# Substitutions in a minibinder against a Rhodospirillales SGNH hydrolase-type esterase

The target is an SGNH hydrolase-type esterase domain-containing protein from Rhodospirillales.

Target sequence: MKRVCFVGASTVEGQGDENSLGWPGRLAALERQTGRAFIPYNLGVRGQTLREIRARAKAECAARIQDPKSDLIVLGTGMNDLARIGTGAFRTPQRRTLADFTQLVEELAALAPLIVVGPFPVFEPKMPFHSAVSGMNFDFKNQDIEEAAENYAKICAARQMPYLNLFQPLSSDPDYMAGLQANDGLHSNGAGYQAIAGKLHVWHPWRTSAR

Starting binder sequence: MAKLKFKNVDELEDYFDELVADWEANKGMDDLDALDEMAEEFYIVLMNASARLKRSGISKEDRKRLEKIDKIGNKSHDKVFDRIDEVEEEQRRR

Here is the predicted structure of the unmutated complex.
Amino acid sequence: MKRVCFVGASTVEGQGDENSLGWPGRLAALERQTGRAFIPYNLGVRGQTLREIRARAKAECAARIQDPKSDLIVLGTGMNDLARIGTGAFRTPQRRTLADFTQLVEELAALAPLIVVGPFPVFEPKMPFHSAVSGMNFDFKNQDIEEAAENYAKICAARQMPYLNLFQPLSSDPDYMAGLQANDGLHSNGAGYQAIAGKLHVWHPWRTSAR
Amino acid sequence: MAKLKFKNVDELEDYFDELVADWEANKGMDDLDALDEMAEEFYIVLMNASARLKRSGISKEDRKRLEKIDKIGNKSHDKVFDRIDEVEEEQRRR
């Protein structure tokens, strides 16, 4: 049975999903119902930048991959690097974000087949996001996310890595957007995560990944 | 790493001043883990300063203190990442 490692931060982890599945768990359920069962490993960690993900992702995937020809890694890009500090600066300078993304893609692709899912839009009227744990505000702008999604697409294309840009499709998806609005504007709900899973379910590179 | 919470501007400023002094003393370090920790500490200080700048009723004196933290802190934060870039480049060449 194929193993799939889902690497990322809170949107991979499934923060906001009332059933605690996220889109990786919901995708696993969809594939089981259609005869494509796989073993999911959700490796999302809330709040992490790409550099923090990079520090753990290789070891975590290596512990779970058993057949590097047929097992799969799915990188769901976290958004935390793109948070604005105060009035303008990014949490991580953009040159550093792109370098970390590039190195993460290269390191993971060396372990097993890799496909990449780009960052998701936010509901800007609810930005900034308020962290109850830290008490701090994280301000995301859809213009920044869309630009990052395009830059990640270019990096993946240069390396012949399949990349799914969900920014525009999710921006107009009523279930995803309603879920953001019902929650904190950054993390959707179960219906929103189900919509994300449905878009991956029909995506050609996901459909043709090795079994 | 311990979570950083500050009761008031005095505590935030004291911590920031120590963080800047520590960075200035260690600009040439090669320890990537320590550099990553510093980058995170600057981020946390800057987010705290930003949150306090948005509060109603902030005094003119405190606003100036927080704006100074924001200005110097953003420069220092970027310089820490410049050093991370340098260390990683040196390691690739070896």

All structures and all effects of sequence changes described here are inferred from computational predictions, and none is measured.

## Helix 2 and the acidic residues of helix 3

Step 1. Binding with D36Y is predicted to improve. In the starting design, D36 on binder helix 2 packs against R51, on a target helix, and forms a salt bridge with it. Y36 keeps the packing, and the binder's D33 takes over the salt bridge. Binder E88 loses its own bridge to R51, while binder E40 is no longer close to the like-charged target E52. The gain may come from setting an aromatic ring against the arginine while a neighbor still pairs with its charge. This design becomes the parent, the best so far, from which subsequent substitutions are made.

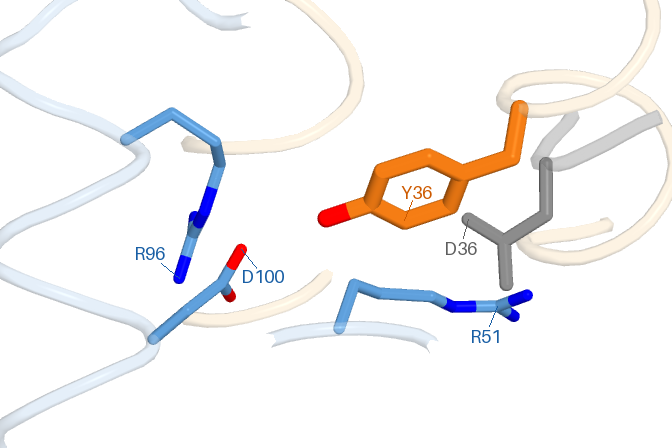
D36Y with target R51, R96 and D100, showing the old side chain in gray, the new one in orange and the target residues in blue. These views use one predicted model apiece and draw its polar contacts as dashes; the discussion ignores those that don't recur across predictions.

Step 2. For E40Y, the computed effect on binding is strongly unfavorable. In the parent, E40 on helix 2 forms a salt bridge with R91 in a target loop. The variant yields no reliable complex, so the contacts of Y40 are unknown. Lost charge pairing and added bulk are both plausible causes. E40 is retained.

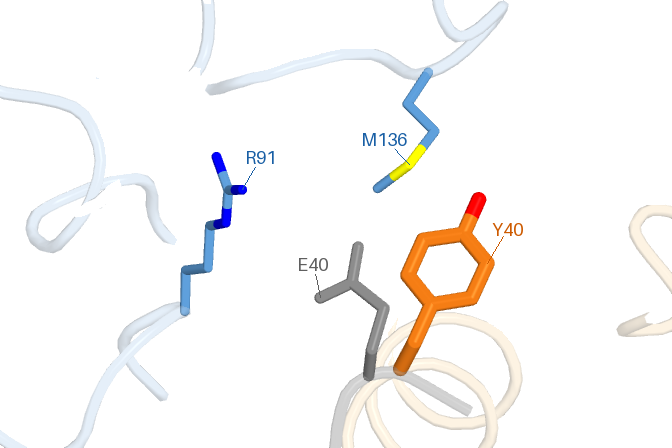
E40Y with target R91 and M136.

Step 3. The pair D78N/E88D, both on binder helix 3, leaves predicted binding about the same. D78 has a salt bridge and a backbone hydrogen bond with target R95, whereas N78 makes only a hydrogen bond to it. E88 bridges to target R54 and packs on R96, but lies near the negative charge of D100. The shorter D88 leaves R54 and D100, adds a salt bridge to its packing on R96, and hydrogen bonds to Q103. Elsewhere, binder Y36 gains a hydrogen bond to R96, and binder Y43 loses contact with target M136. Gains and losses may cancel, and the parent is unchanged.

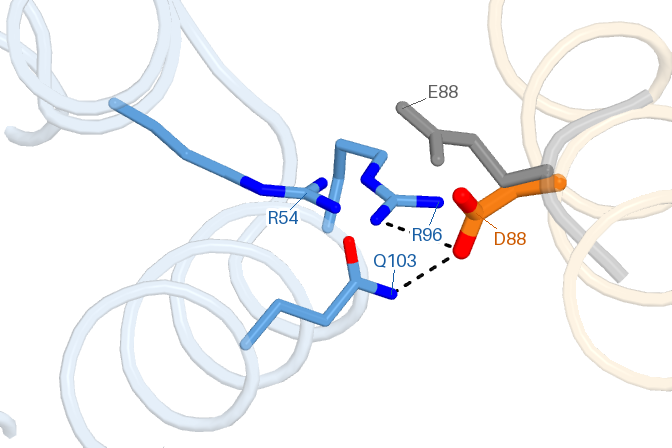
E88D with target R54, R96 and Q103.

Step 4. Y36N is expected to be highly unfavorable for binding. The ring that packs on target R51 gives way to a small amide, and the complex can no longer be placed with confidence. Asparagine has neither the broad surface of tyrosine nor the charge of the original aspartate, which may explain why it fares so poorly beside an arginine. Y36 stays.

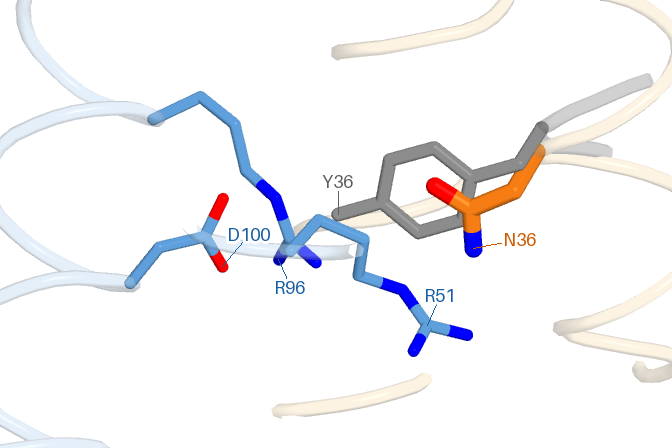
Y36N with target R51, R96 and D100.

Step 5. Modelled binding with Y36N/F81Y worsens greatly. In the parent, Y36 lies against target R51, and F81 on helix 3 rests on target T92, P93 and R96. Again, no dependable structure emerges. Because Y36N alone has the same effect, this step reveals little about F81Y. Neither substitution is kept.

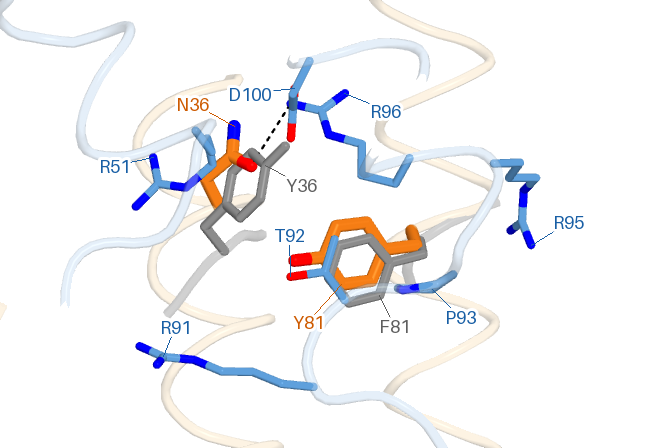
Y36N/F81Y with target R51, R91, T92, P93, R95, R96 and D100.

## The surface around target I85 and the 135–138 strand

Step 6. The predicted effect of Y43F/E88D on binding is favorable. Y43 on helix 2 packs on target I85, R91, M136 and F138. F43 keeps these contacts except M136, and the absence of a hydroxyl may suit this largely nonpolar patch. As in step 3, D88 exchanges the R54 salt bridge and the proximity of D100 for a salt bridge with target R96 and a hydrogen bond to Q103. Binder Y36 now also packs on R96, and binder M47 reaches target F138. Neither substitution is tested alone, so the credit cannot be divided. Both enter the new parent.

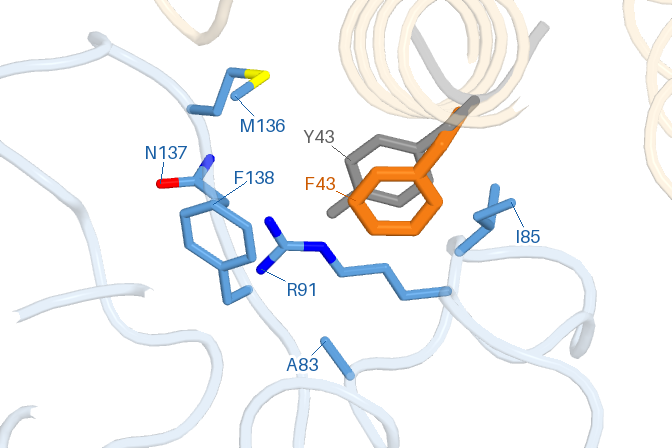
Y43F with target A83, I85, R91, M136, N137 and F138.

Step 7. With L46N/D88N, the computed consequence is weaker binding. N46 on helix 2 still packs on target I85, as L46 does, but presents a polar amide to a hydrocarbon side chain. N88 only grazes target R96, having lost the salt bridge to it and the hydrogen bond to Q103. Binder Y36 also loses its packing on R96 and its hydrogen bond to target D100, although binder D78 gains a backbone hydrogen bond with R95. Either substitution could account for the decline, and the parent stands.

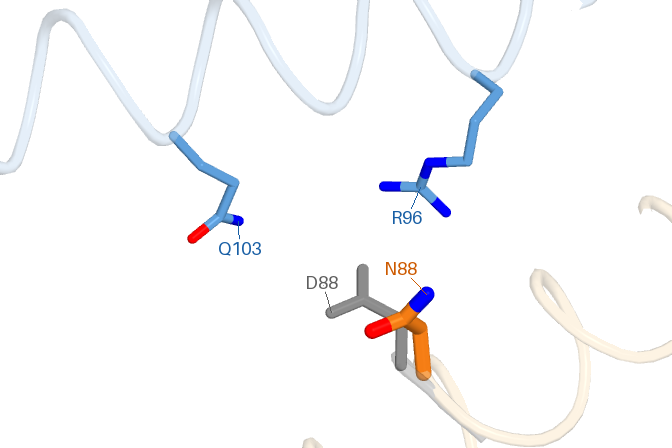
D88N with target R96 and Q103.

Step 8. L46K is predicted to be very unfavorable for binding. It replaces the leucine lying against target I85 with a long, positively charged side chain, and the arrangement of the complex becomes uncertain. A charge is probably hard to accommodate against isoleucine, particularly on a target face already rich in arginine. Together with step 7, this suggests a preference for a nonpolar residue here. L46 is retained.

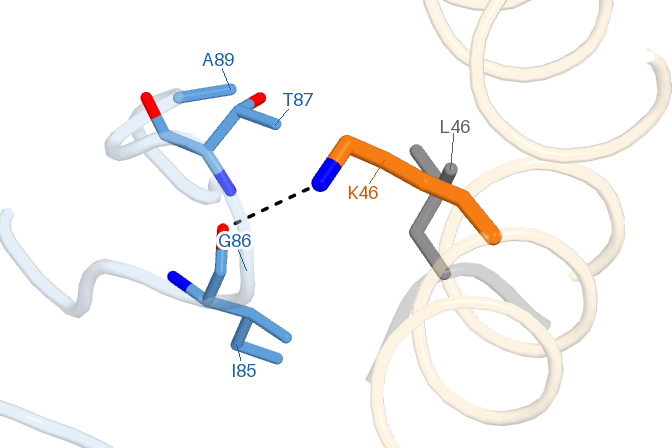
L46K with target I85, G86, T87 and A89.

Step 9. Binding with M47V/N74L is computed to improve. M47 on helix 2 packs on M136, N137 and F138 of the target strand, whereas the smaller V47 only brushes I85, M136 and N137. On helix 3, N74 hydrogen bonds to target T87, and L74 trades that bond for marginal contact with target I85 and A89. Both positions touch the target less firmly, so the contacts do not explain the gain. The pair is carried forward together.

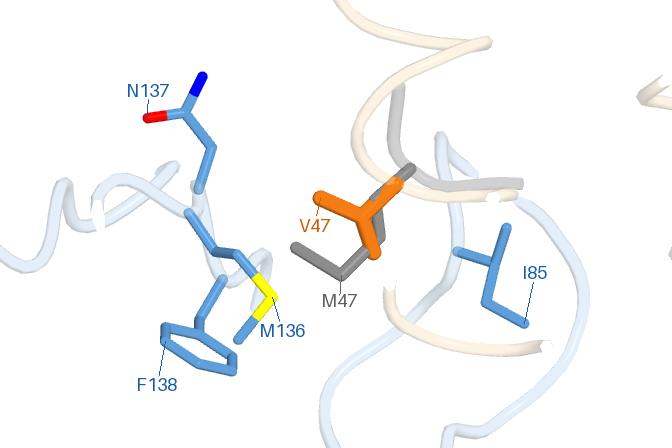
M47V with target I85, M136, N137 and F138.

Step 10. For V47Q, the expected effect on binding is essentially null. In place of the light contacts of valine, Q47 packs on target N137 and hydrogen bonds to its backbone. The new bond may only repay the cost of removing water from the amide. Position 47 appears to tolerate either a small nonpolar or a longer polar side chain. The parent keeps V47.

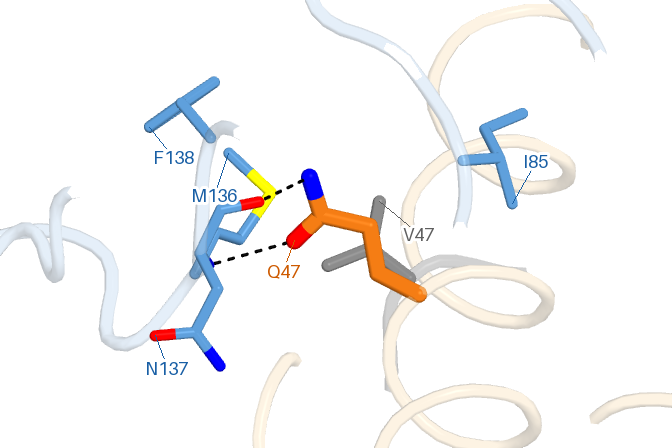
V47Q with target I85, M136, N137 and F138.

## The target's helical arginines and the strand edge

Step 11. The combination D33Q/A51H, both on helix 2, sharply weakens predicted binding. D33 supplies the salt bridge to target R51, which the neutral Q33 scarcely reaches. Binder A51 has no consistent target contact, and H51 makes only a glancing one with target G135. Binder D78 gains a salt bridge with target R95. Loss of the charge partner for R51 is a plausible cause, but a penalty from the histidine cannot be excluded. Neither substitution is adopted.

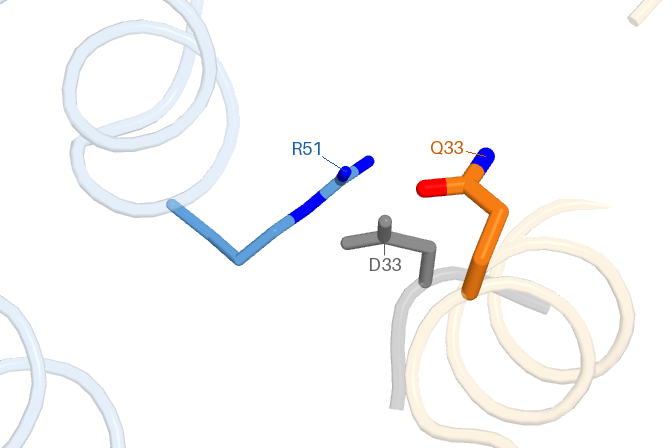
D33Q with target R51.

Step 12. F81Y is unfavorable for binding in the model. Made here without Y36N, it gives a ring that packs on target T92, P93 and R96, just as F81 does. The unchanged contacts offer no explanation, though the added hydroxyl may be poorly accommodated at this packed site. F81 stays.

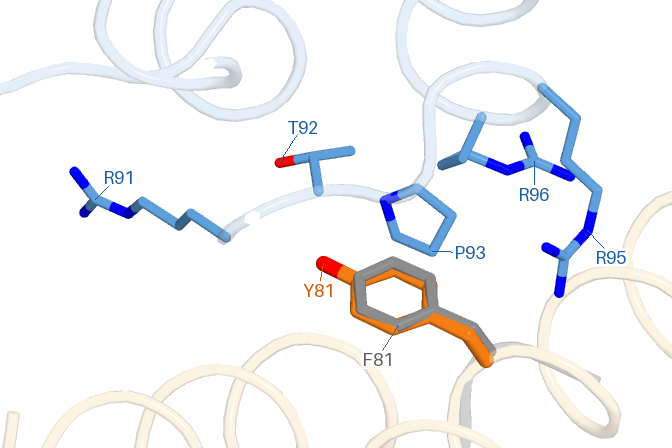
F81Y with target R91, T92, P93, R95 and R96.

Step 13. Binding with D85Y is predicted to worsen markedly. D85 on helix 3 forms salt bridges with the adjacent target residues R95 and R96, and with tyrosine in its place no credible binding mode is found. The same exchange is favorable at position 36, but there binder D33 takes over the charge pairing. Position 85 seems to need the carboxylate itself, or to lack room for a ring. D85 is retained.

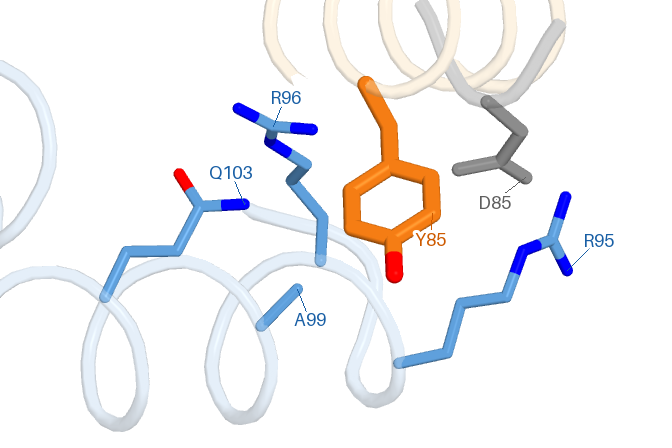
D85Y with target R95, R96, A99 and Q103.

Step 14. The modelled effect of A51M on binding is favorable. Binder A51 makes no stable contact with the target, while the longer M51 packs on target M136 and N137. A flexible, nonpolar side chain apparently reaches strand surface that alanine cannot, and that the histidine of step 11 does not engage. This design becomes the parent.

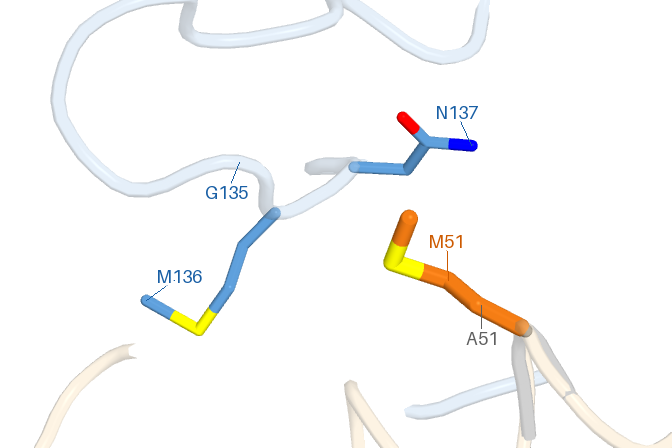
A51M with target G135, M136 and N137.

Step 15. With I84D, computed binding is much weaker. I84 on helix 3 packs on target R96, and D84 instead forms salt bridges with target R51 and R96. The surrounding interface rearranges. Binder D33 loses its bridge to R51, and binder K5 loses contact with target S134. Binder Y36 leaves R96 to pack on target E52 and hydrogen bond to T49, while binder S50 gains a hydrogen bond to the backbone of target G86. The new charge pairs seemingly fail to offset the lost packing and displaced contacts. I84 is retained.

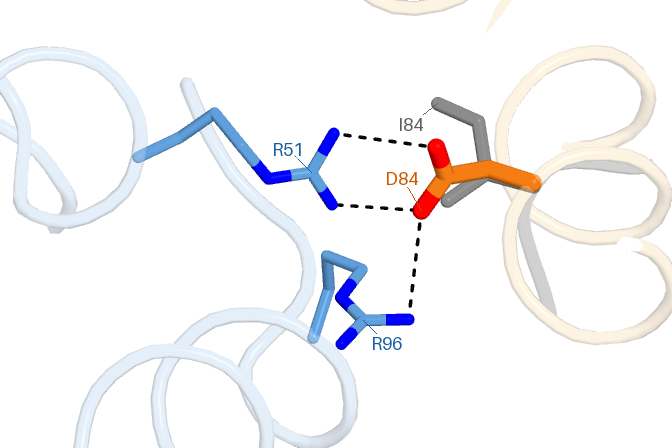
I84D with target R51 and R96.

## The resulting interface

The best design is that of step 14, which carries D36Y/Y43F/M47V/A51M/N74L/E88D. Its interface is modelled with confidence, and its predicted binding is far better than that of the starting design.

Final binder sequence: MAKLKFKNVDELEDYFDELVADWEANKGMDDLDALYEMAEEFFIVLVNASMRLKRSGISKEDRKRLEKIDKIGLKSHDKVFDRIDEVDEEQRRR

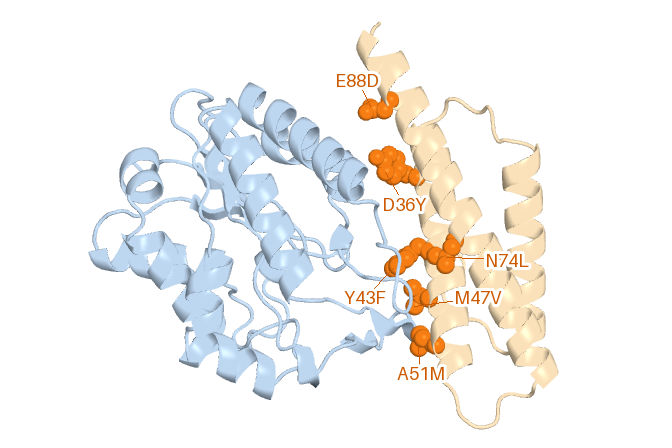
The whole final complex, with the target in pale blue, the binder in pale orange and the side chains that differ from the start as orange spheres.

The predictions favor a binder that meets the target's arginines with both charge and packing. Acidic binder residues supply the charge: D33 pairs with R51, E40 with R91, D82 with R95, D85 with R95 and R96, and D88 with R96. The evidence is most direct for E40 and D85, since D33 and D88 are neutralized only alongside other substitutions and D82 is never varied. The packing comes from binder Y36 against target R51 and R96, F81 against T92, P93 and R96, and I84 against R96.

Around target I85 and the 135–138 strand, the predictions favor nonpolar side chains on binder helix 2: F43 and L46 against I85, I44 against M136, and a methionine at position 51 to reach M136 and N137. Position 47 is more permissive, accepting valine or glutamine.

The substitutions to avoid, according to the predictions, are tyrosine in place of E40, F81 or D85, asparagine at 36, lysine at 46 and aspartate at 84. The last shows that even on this arginine-rich surface, added salt bridges can be a poor exchange for nonpolar packing.